Interviewer: The target is a DUF2325 domain-containing protein from Myxococcota: MPPSKSAEPSTVLLLGGKGGLLRHYRDAVEEQGYKLRYFEKRLPSNQRRTLGKVALVVVMVNMMSHALLNQAREAADEGASVVYLKTASVSALRDALSRRA

The starting minibinder is: MSEEYVKSIIKHFIKEEMKKYGKKSNEMFNRVIDLVVVYIVLHSDGDEKVFTSADYKKIRELVREGLKQ

In silico complex, binder last:
């Protein structure tokens, strides 16, 4: 049996931002072939192990939660890059993702 | 970003954290890393700043060194 190749899209973990833009954030992430996991204000510790392989973390720095920053740092320890955006705009997210595509 | 710039930011936040909490700890170590990263982001040009895993490893090493004095 040959080893199967991975068919699952990698996950983008998006932290902060504006929850009302979630559908637009998801569209931007999925346009690049990623899955979105989104947490606006906190990531409960019991959900952290359910994230799977995180390829990229995007932090919208209009929020200053140490809990969210902990998540970015832990993902970086496991190999993910962390992109910090100064705005919560969908266009900034889209641009950052296309630069990494 | 130069290593000297990052070291100066680290020294600043270690000093501030020592004033506030009085003792070194793993929590302080992690807080300093987070504060340094956010400071660099907020004082950088442009709308985004990228930190790779290697960037985080370097910052972690520099903070650890700064805490040893």
């Amino acid at each position: 049996m040959p080893p199967s190749k991975s068919a699952e899209p990698s996950t983008v973990l998006l932290l902060g931002g504006k929850g009302g833009l979630l559908r637009h954030y998801r569209d931007a992430v999925e346009e690049q072939g990623y899955k979105l996991r989104y947490f606006e204000k906190r990531l409960p510790s019991n959900q952290r192990r359910t994230l799977g392989k995180v390829a990229l973390v995007v932090v919208m720095v209009n929020m200053m939660s140490h809990a969210l920053l902990n998540q970015a740092r832990e993902a970086a320890d496991e190999g993910a890059s962390v992109v910090y955006l100064k705005t919560a705009s969908v266009s900034a997210l889209r641009d950052a993702l296309s630069r990494r595509a | 970003m130069s290593e000297e710039y990052v070291k100066s930011i680290i020294k600043h936040f270690i000093k501030e954290e020592m004033k506030k909490y009085g003792k070194k700890s793993n929590e302080m170590f992690n807080r300093v890393i987070d504060l340094v990263v956010v400071y660099i982001v907020l004082h950088s040009d442009g709308d985004e700043k990228v930190f790779t895993s290697a960037d985080y490893k370097k910052i972690r090493e520099l903070v650890r060194e700064g805490l040893k004095q």

Designer: All structures and outcomes here are model predictions, with no experiment behind them.

Interviewer: How does D34V+S53Q stack up against the starting design, our first reference?

Designer: Far behind in predicted binding. The binder's D34, in helix 2, lies against target L69 and forms a salt bridge with target R73. Its S53, in helix 3, hydrogen-bonds to the backbone of target A76 and touches G79. Valine cannot pair with arginine, and glutamine may be too long, but the variant has no reliable placement on the target and I can't separate the two.

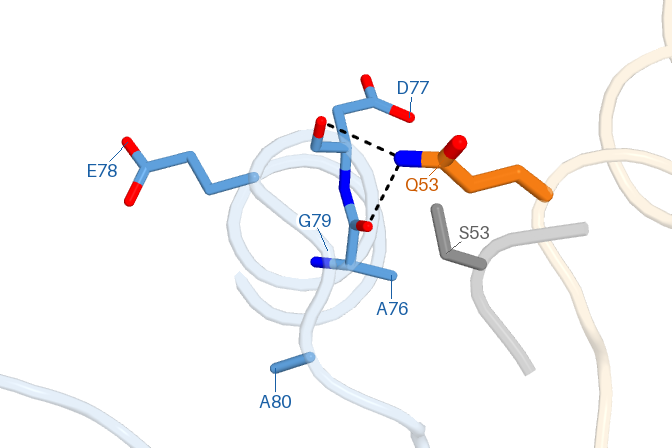
S53Q near target A76 and G79, with the old side chain in gray, the new one in orange and target residues in blue. Here and below, any dashes link polar atoms that lie close in one sampled model; only those that persist from model to model count as bonds in the text.

Interviewer: What does E48G do to binding?

Designer: It weakens predicted binding. E48, in the binder's strand, rests on target V83 and pairs with R99. Glycine loses both and only grazes target Y84, L85 and K86. Elsewhere, binder Y56 gains contact with Y84, while binder V41 loses target V61. The missing charge pair and a floppier strand are plausible causes.

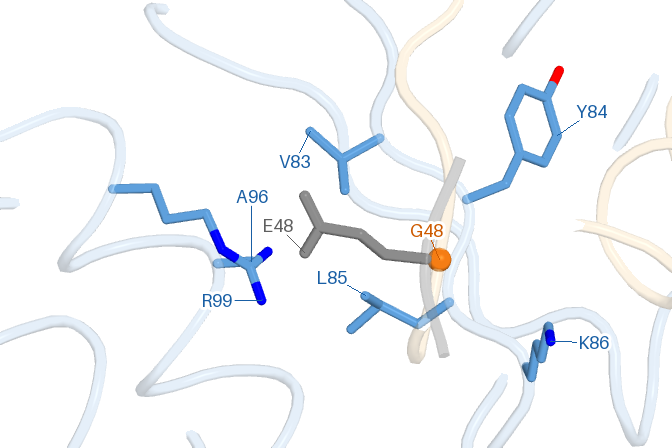
E48G with target V83, Y84, L85, K86 and R99.

Interviewer: Is I33V worth pursuing for binding?

Designer: No, it is predicted to bind far worse. Both isoleucine and valine at this helix 2 position lean on target R73, so the contacts don't explain so large a drop. Perhaps the extra carbon helps support the arginine's long side chain.

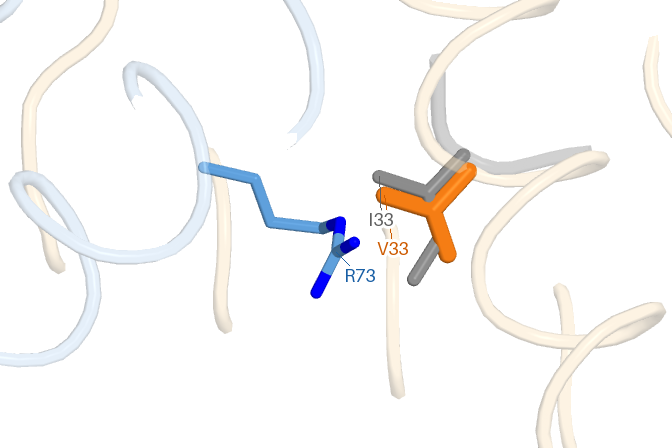
I33V beside target R73.

Interviewer: What happens to binding if we go with Y56E?

Designer: It gets much weaker in the model. The binder's Y56, in helix 3, nestles against target R73, A76 and V82 and hydrogen-bonds to Y84. With glutamate, no dependable complex emerges. A charged side chain is probably a poor substitute for a broad ring on this partly nonpolar patch.

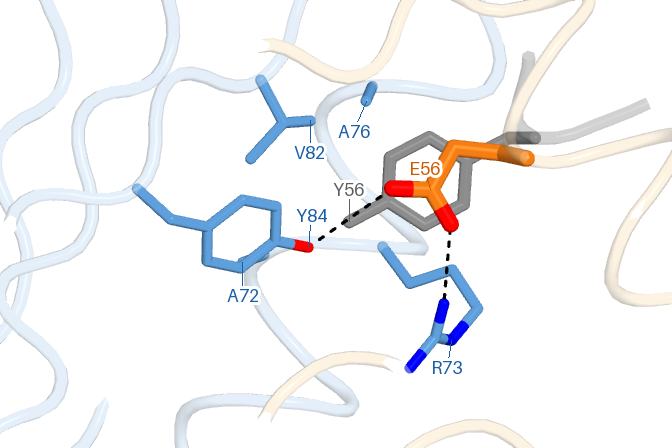
Y56E among target R73, A76, V82 and Y84.

Interviewer: Is binding to the target enhanced by R60W?

Designer: No, predicted binding is greatly diminished. R60, also in binder helix 3, forms a salt bridge with target D77. Tryptophan leaves the binding arrangement uncertain, possibly because a bulky, uncharged ring suits these charged surroundings badly.

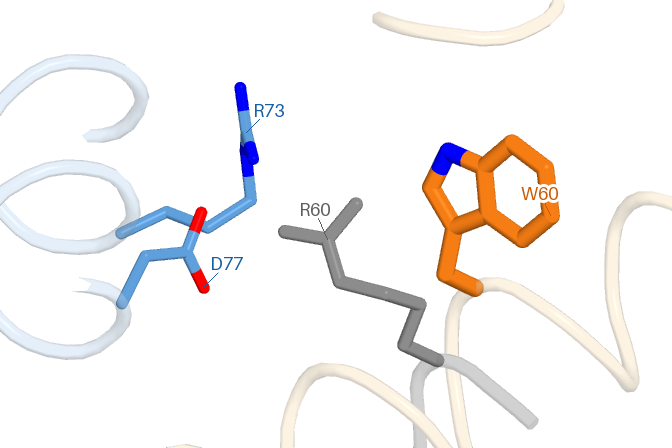
R60W near target R73 and D77.

Interviewer: How does Y21T stack up against the reference?

Designer: Ahead of it in predicted binding, so it joins the reference. Position 21 is in binder helix 1, and neither residue keeps a steady contact with the target. The interface offers no explanation, though an indirect effect on the binder's fold is possible.

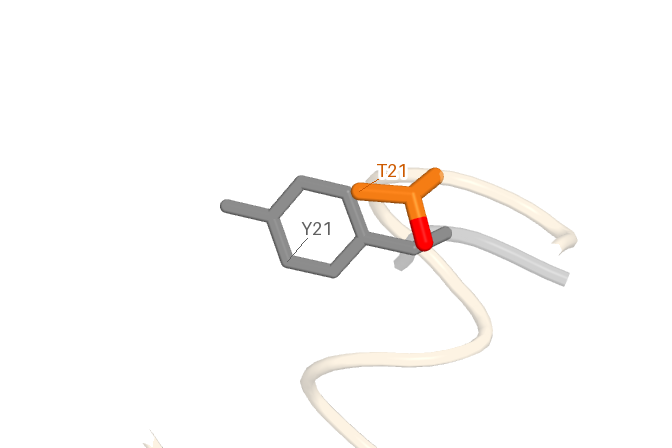
Y21T, with no target residue close enough to be drawn.

Interviewer: What does N30E do to binding?

Designer: It sharply weakens predicted binding. In the reference, N30 of binder helix 2 touches target R73 and hydrogen-bonds to it. Glutamate looks like a natural partner for arginine, yet the model finds no convincing way to dock this variant. The short, neutral amide may simply fit better.

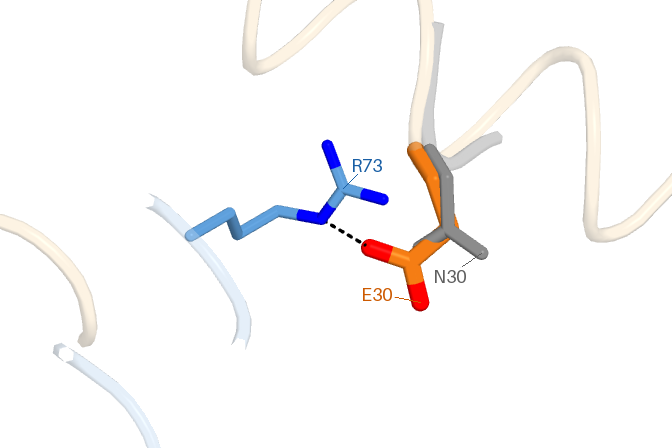
N30E beside target R73.

Interviewer: Is D34N worth pursuing for binding?

Designer: Yes, it is predicted to bind better, and it is carried forward. Asparagine stays against target L69 and trades the R73 salt bridge for hydrogen bonds to target H66, N70 and R73. An amide both donates and accepts hydrogen bonds, which likely suits this polar cluster. The gain comes even though binder S53 loses its contacts with target A76 and G79.

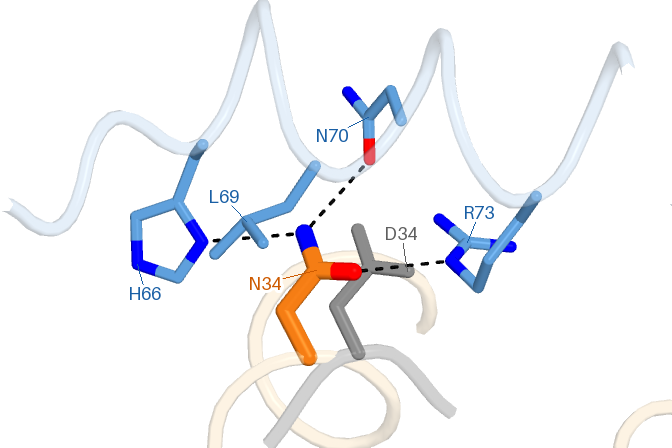
D34N with target H66, L69, N70 and R73.

Interviewer: What happens to binding if we go with I33V+L35D?

Designer: Predicted binding gets weaker. In binder helix 2, V33 now only brushes target R73, and position 35 swaps leucine's packing against target H66 for a hydrogen bond to it. I33V was costly alone, so it is a reasonable suspect, but the effect of L35D isn't isolated.

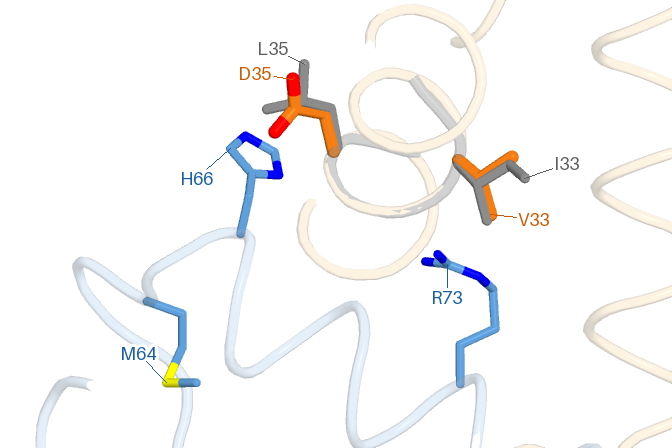
I33V+L35D with target M64, H66 and R73.

Interviewer: Is binding enhanced by K49L+R60E?

Designer: Yes, the model has it enhanced, and both changes enter the reference. Position 49, in the binder's strand, keeps its backbone hydrogen bond with target Y84. Position 60 switches its salt bridge from target D77 to R73, so the D77 pairing is evidently dispensable. The new bridge may help, especially with D34's charge gone, but the leucine could contribute too.

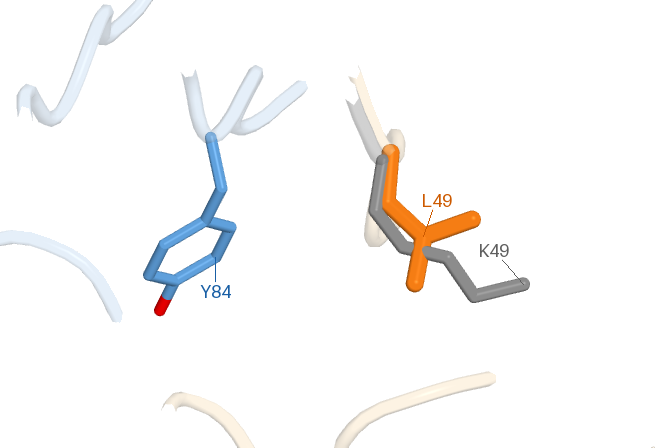
K49L beside target Y84.

Interviewer: How does G46R+L49I stack up against the reference?

Designer: Roughly level in predicted binding, so the reference stays. Binder loop position 46 still hydrogen-bonds through its backbone to target K86, as position 49 does to Y84. Main-chain bonds can survive a side-chain swap, which may explain the tolerance. Binder D47 does lose its backbone bond with K86, at no clear net cost.

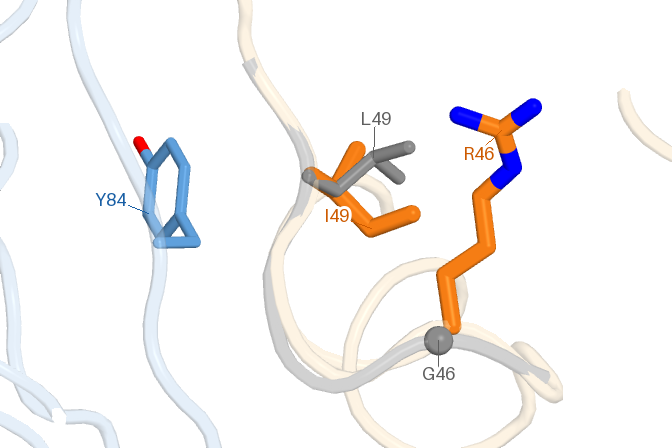
G46R+L49I, with target Y84 drawn.

Interviewer: What does R31K+L49I do to binding?

Designer: It weakens predicted binding. Lysine at 31, in binder helix 2, rests on target H66 as arginine did, and I49 keeps the backbone bond. Binder Y56, however, stops packing against target Y84. Since L49I also appears in the level variant, I suspect the loss of arginine's flat end group, though neither change is tried alone.

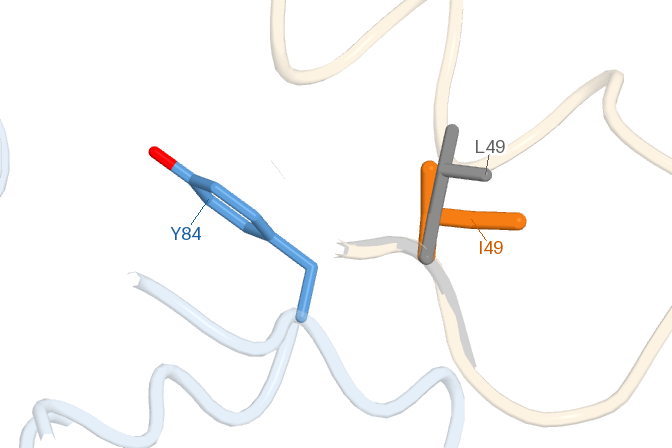
L49I next to target Y84.

Interviewer: Is N30Y+N34D worth pursuing for binding?

Designer: No, it is expected to bind far worse, with no trustworthy docked structure. In the reference, binder N30 hydrogen-bonds to target R73, while binder N34 bonds to H66 and N70 and touches L69. Restoring aspartate undoes an earlier gain, and tyrosine may crowd R73. Earlier designs dock with D34, which points toward the tyrosine without proving it.

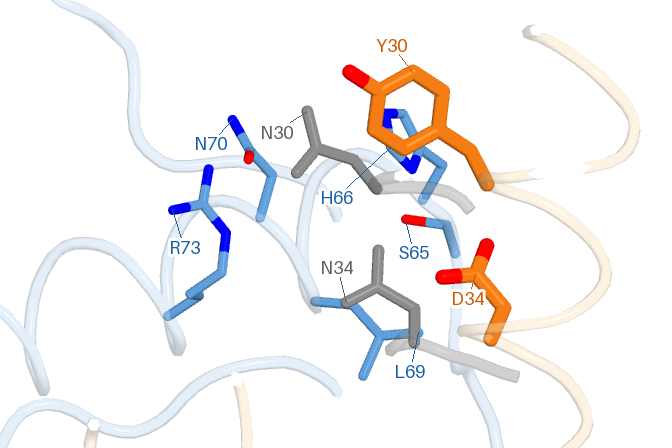
N30Y+N34D with target H66, L69, N70 and R73.

Interviewer: What happens to binding if we go with V41E+Y56I?

Designer: It gets far weaker in the prediction, and the binder's position becomes uncertain. V41, in helix 2, and Y56 both press on target Y84, and Y56 also covers R73, A76 and V82. Glutamate brings charge to a nonpolar contact, while isoleucine lacks tyrosine's reach and hydroxyl. Either could be responsible.

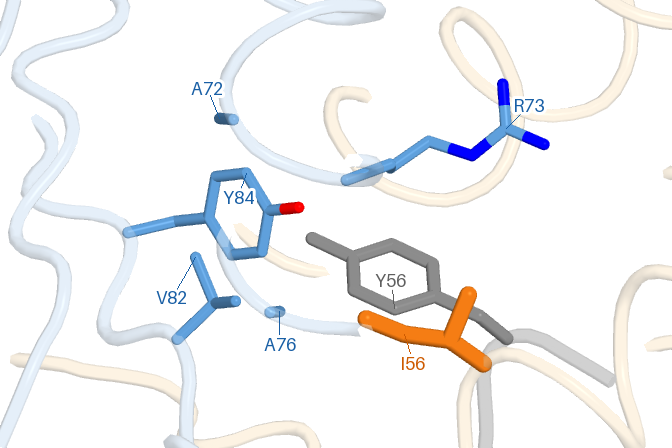
Y56I among target R73, A76, V82 and Y84.

Interviewer: Is binding enhanced by L49W?

Designer: No, it is diminished in the model. The backbone bond to target Y84 survives, but the binder's neighboring E48 loses a salt bridge that it makes with target R100 in the reference. The large ring may disturb how the strand sits.

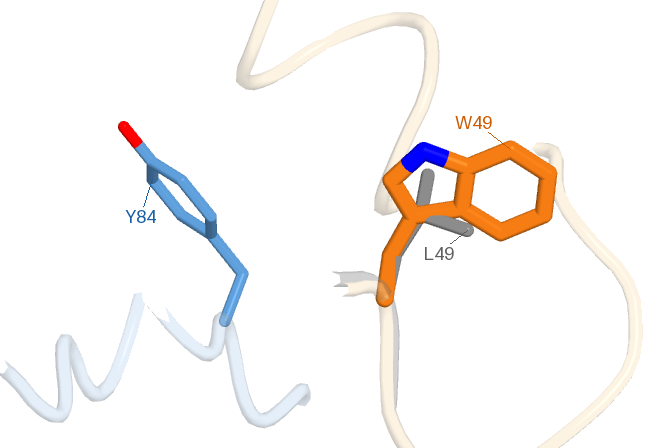
L49W beside target Y84.

Interviewer: How does L35T stack up against the reference?

Designer: Roughly level in predicted binding, and it isn't kept. The binder's leucine lies against target H66, whereas threonine only skims M64 and H66. That suggests close packing here contributes little.

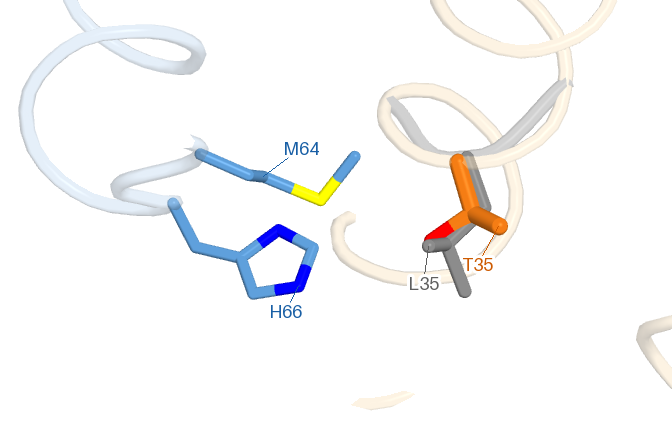
L35T near target M64 and H66.

Interviewer: What does F51T do to binding?

Designer: It greatly weakens predicted binding. Both residues, in the binder's strand, make a backbone hydrogen bond with target V82 and touch Y84. The unchanged partners don't account for the loss, but threonine presumably covers much less of Y84 than a phenyl ring does.

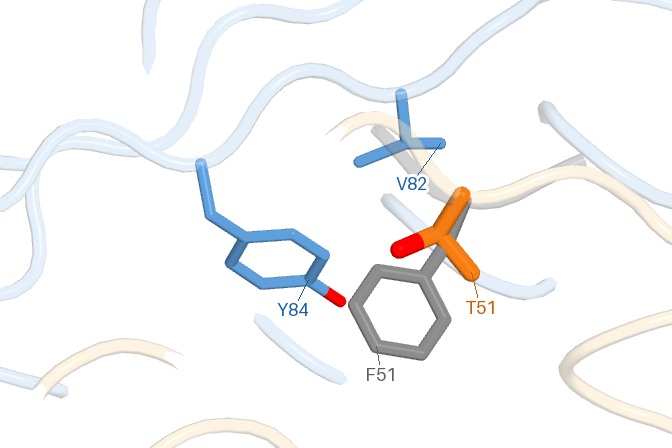
F51T with target V82 and Y84.

Interviewer: Which design comes out best overall?

Designer: The one carrying Y21T+D34N+K49L+R60E. Its predicted binding is far better than the starting design's, and its interface is modelled with confidence. Its sequence is: MSEEYVKSIIKHFIKEEMKKTGKKSNEMFNRVINLVVVYIVLHSDGDELVFTSADYKKIEELVREGLKQ

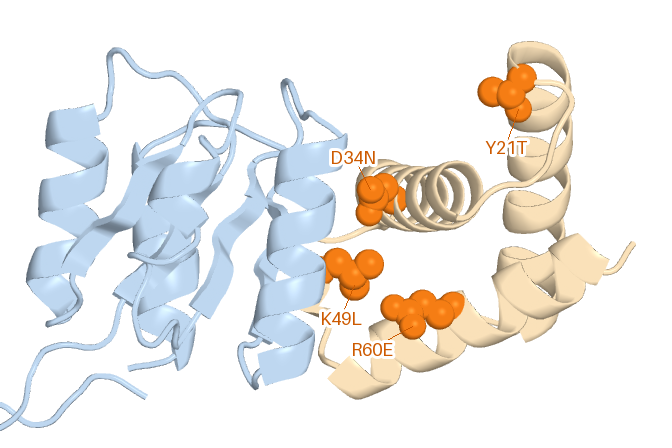
The whole final complex, with the target in pale blue, the binder in pale orange and side chains that differ from the start as orange spheres.

Interviewer: What does this target want from a binder?

Designer: The predictions favor a binder that grips both the target's helix from H66 to A76 and its strand edge from V82 to K86.

On the helix, target R73 is the hub. The favored binder surrounds it with a small amide at 30, isoleucine at 33, tyrosine at 56 and glutamate at 60, though that glutamate's benefit is seen only together with K49L. Asparagine at binder 34 bonds to target H66 and N70, and arginine at 31 seems the safer partner for H66.

Along the strand edge, the predictions favor backbone pairing from binder 47, 49 and 51, with glutamate at 48 reaching target R99 and R100. Target Y84 is covered by the binder's aromatic F51 and Y56 and its nonpolar V37 and V41.

They argue against shrinking binder 33, 48 or 51, replacing the ring at 56, putting longer side chains at 30, or placing tryptophan at 49 or 60. Binder 35 and 46 look more forgiving, and threonine is favored at 21 despite having no steady contact with the target.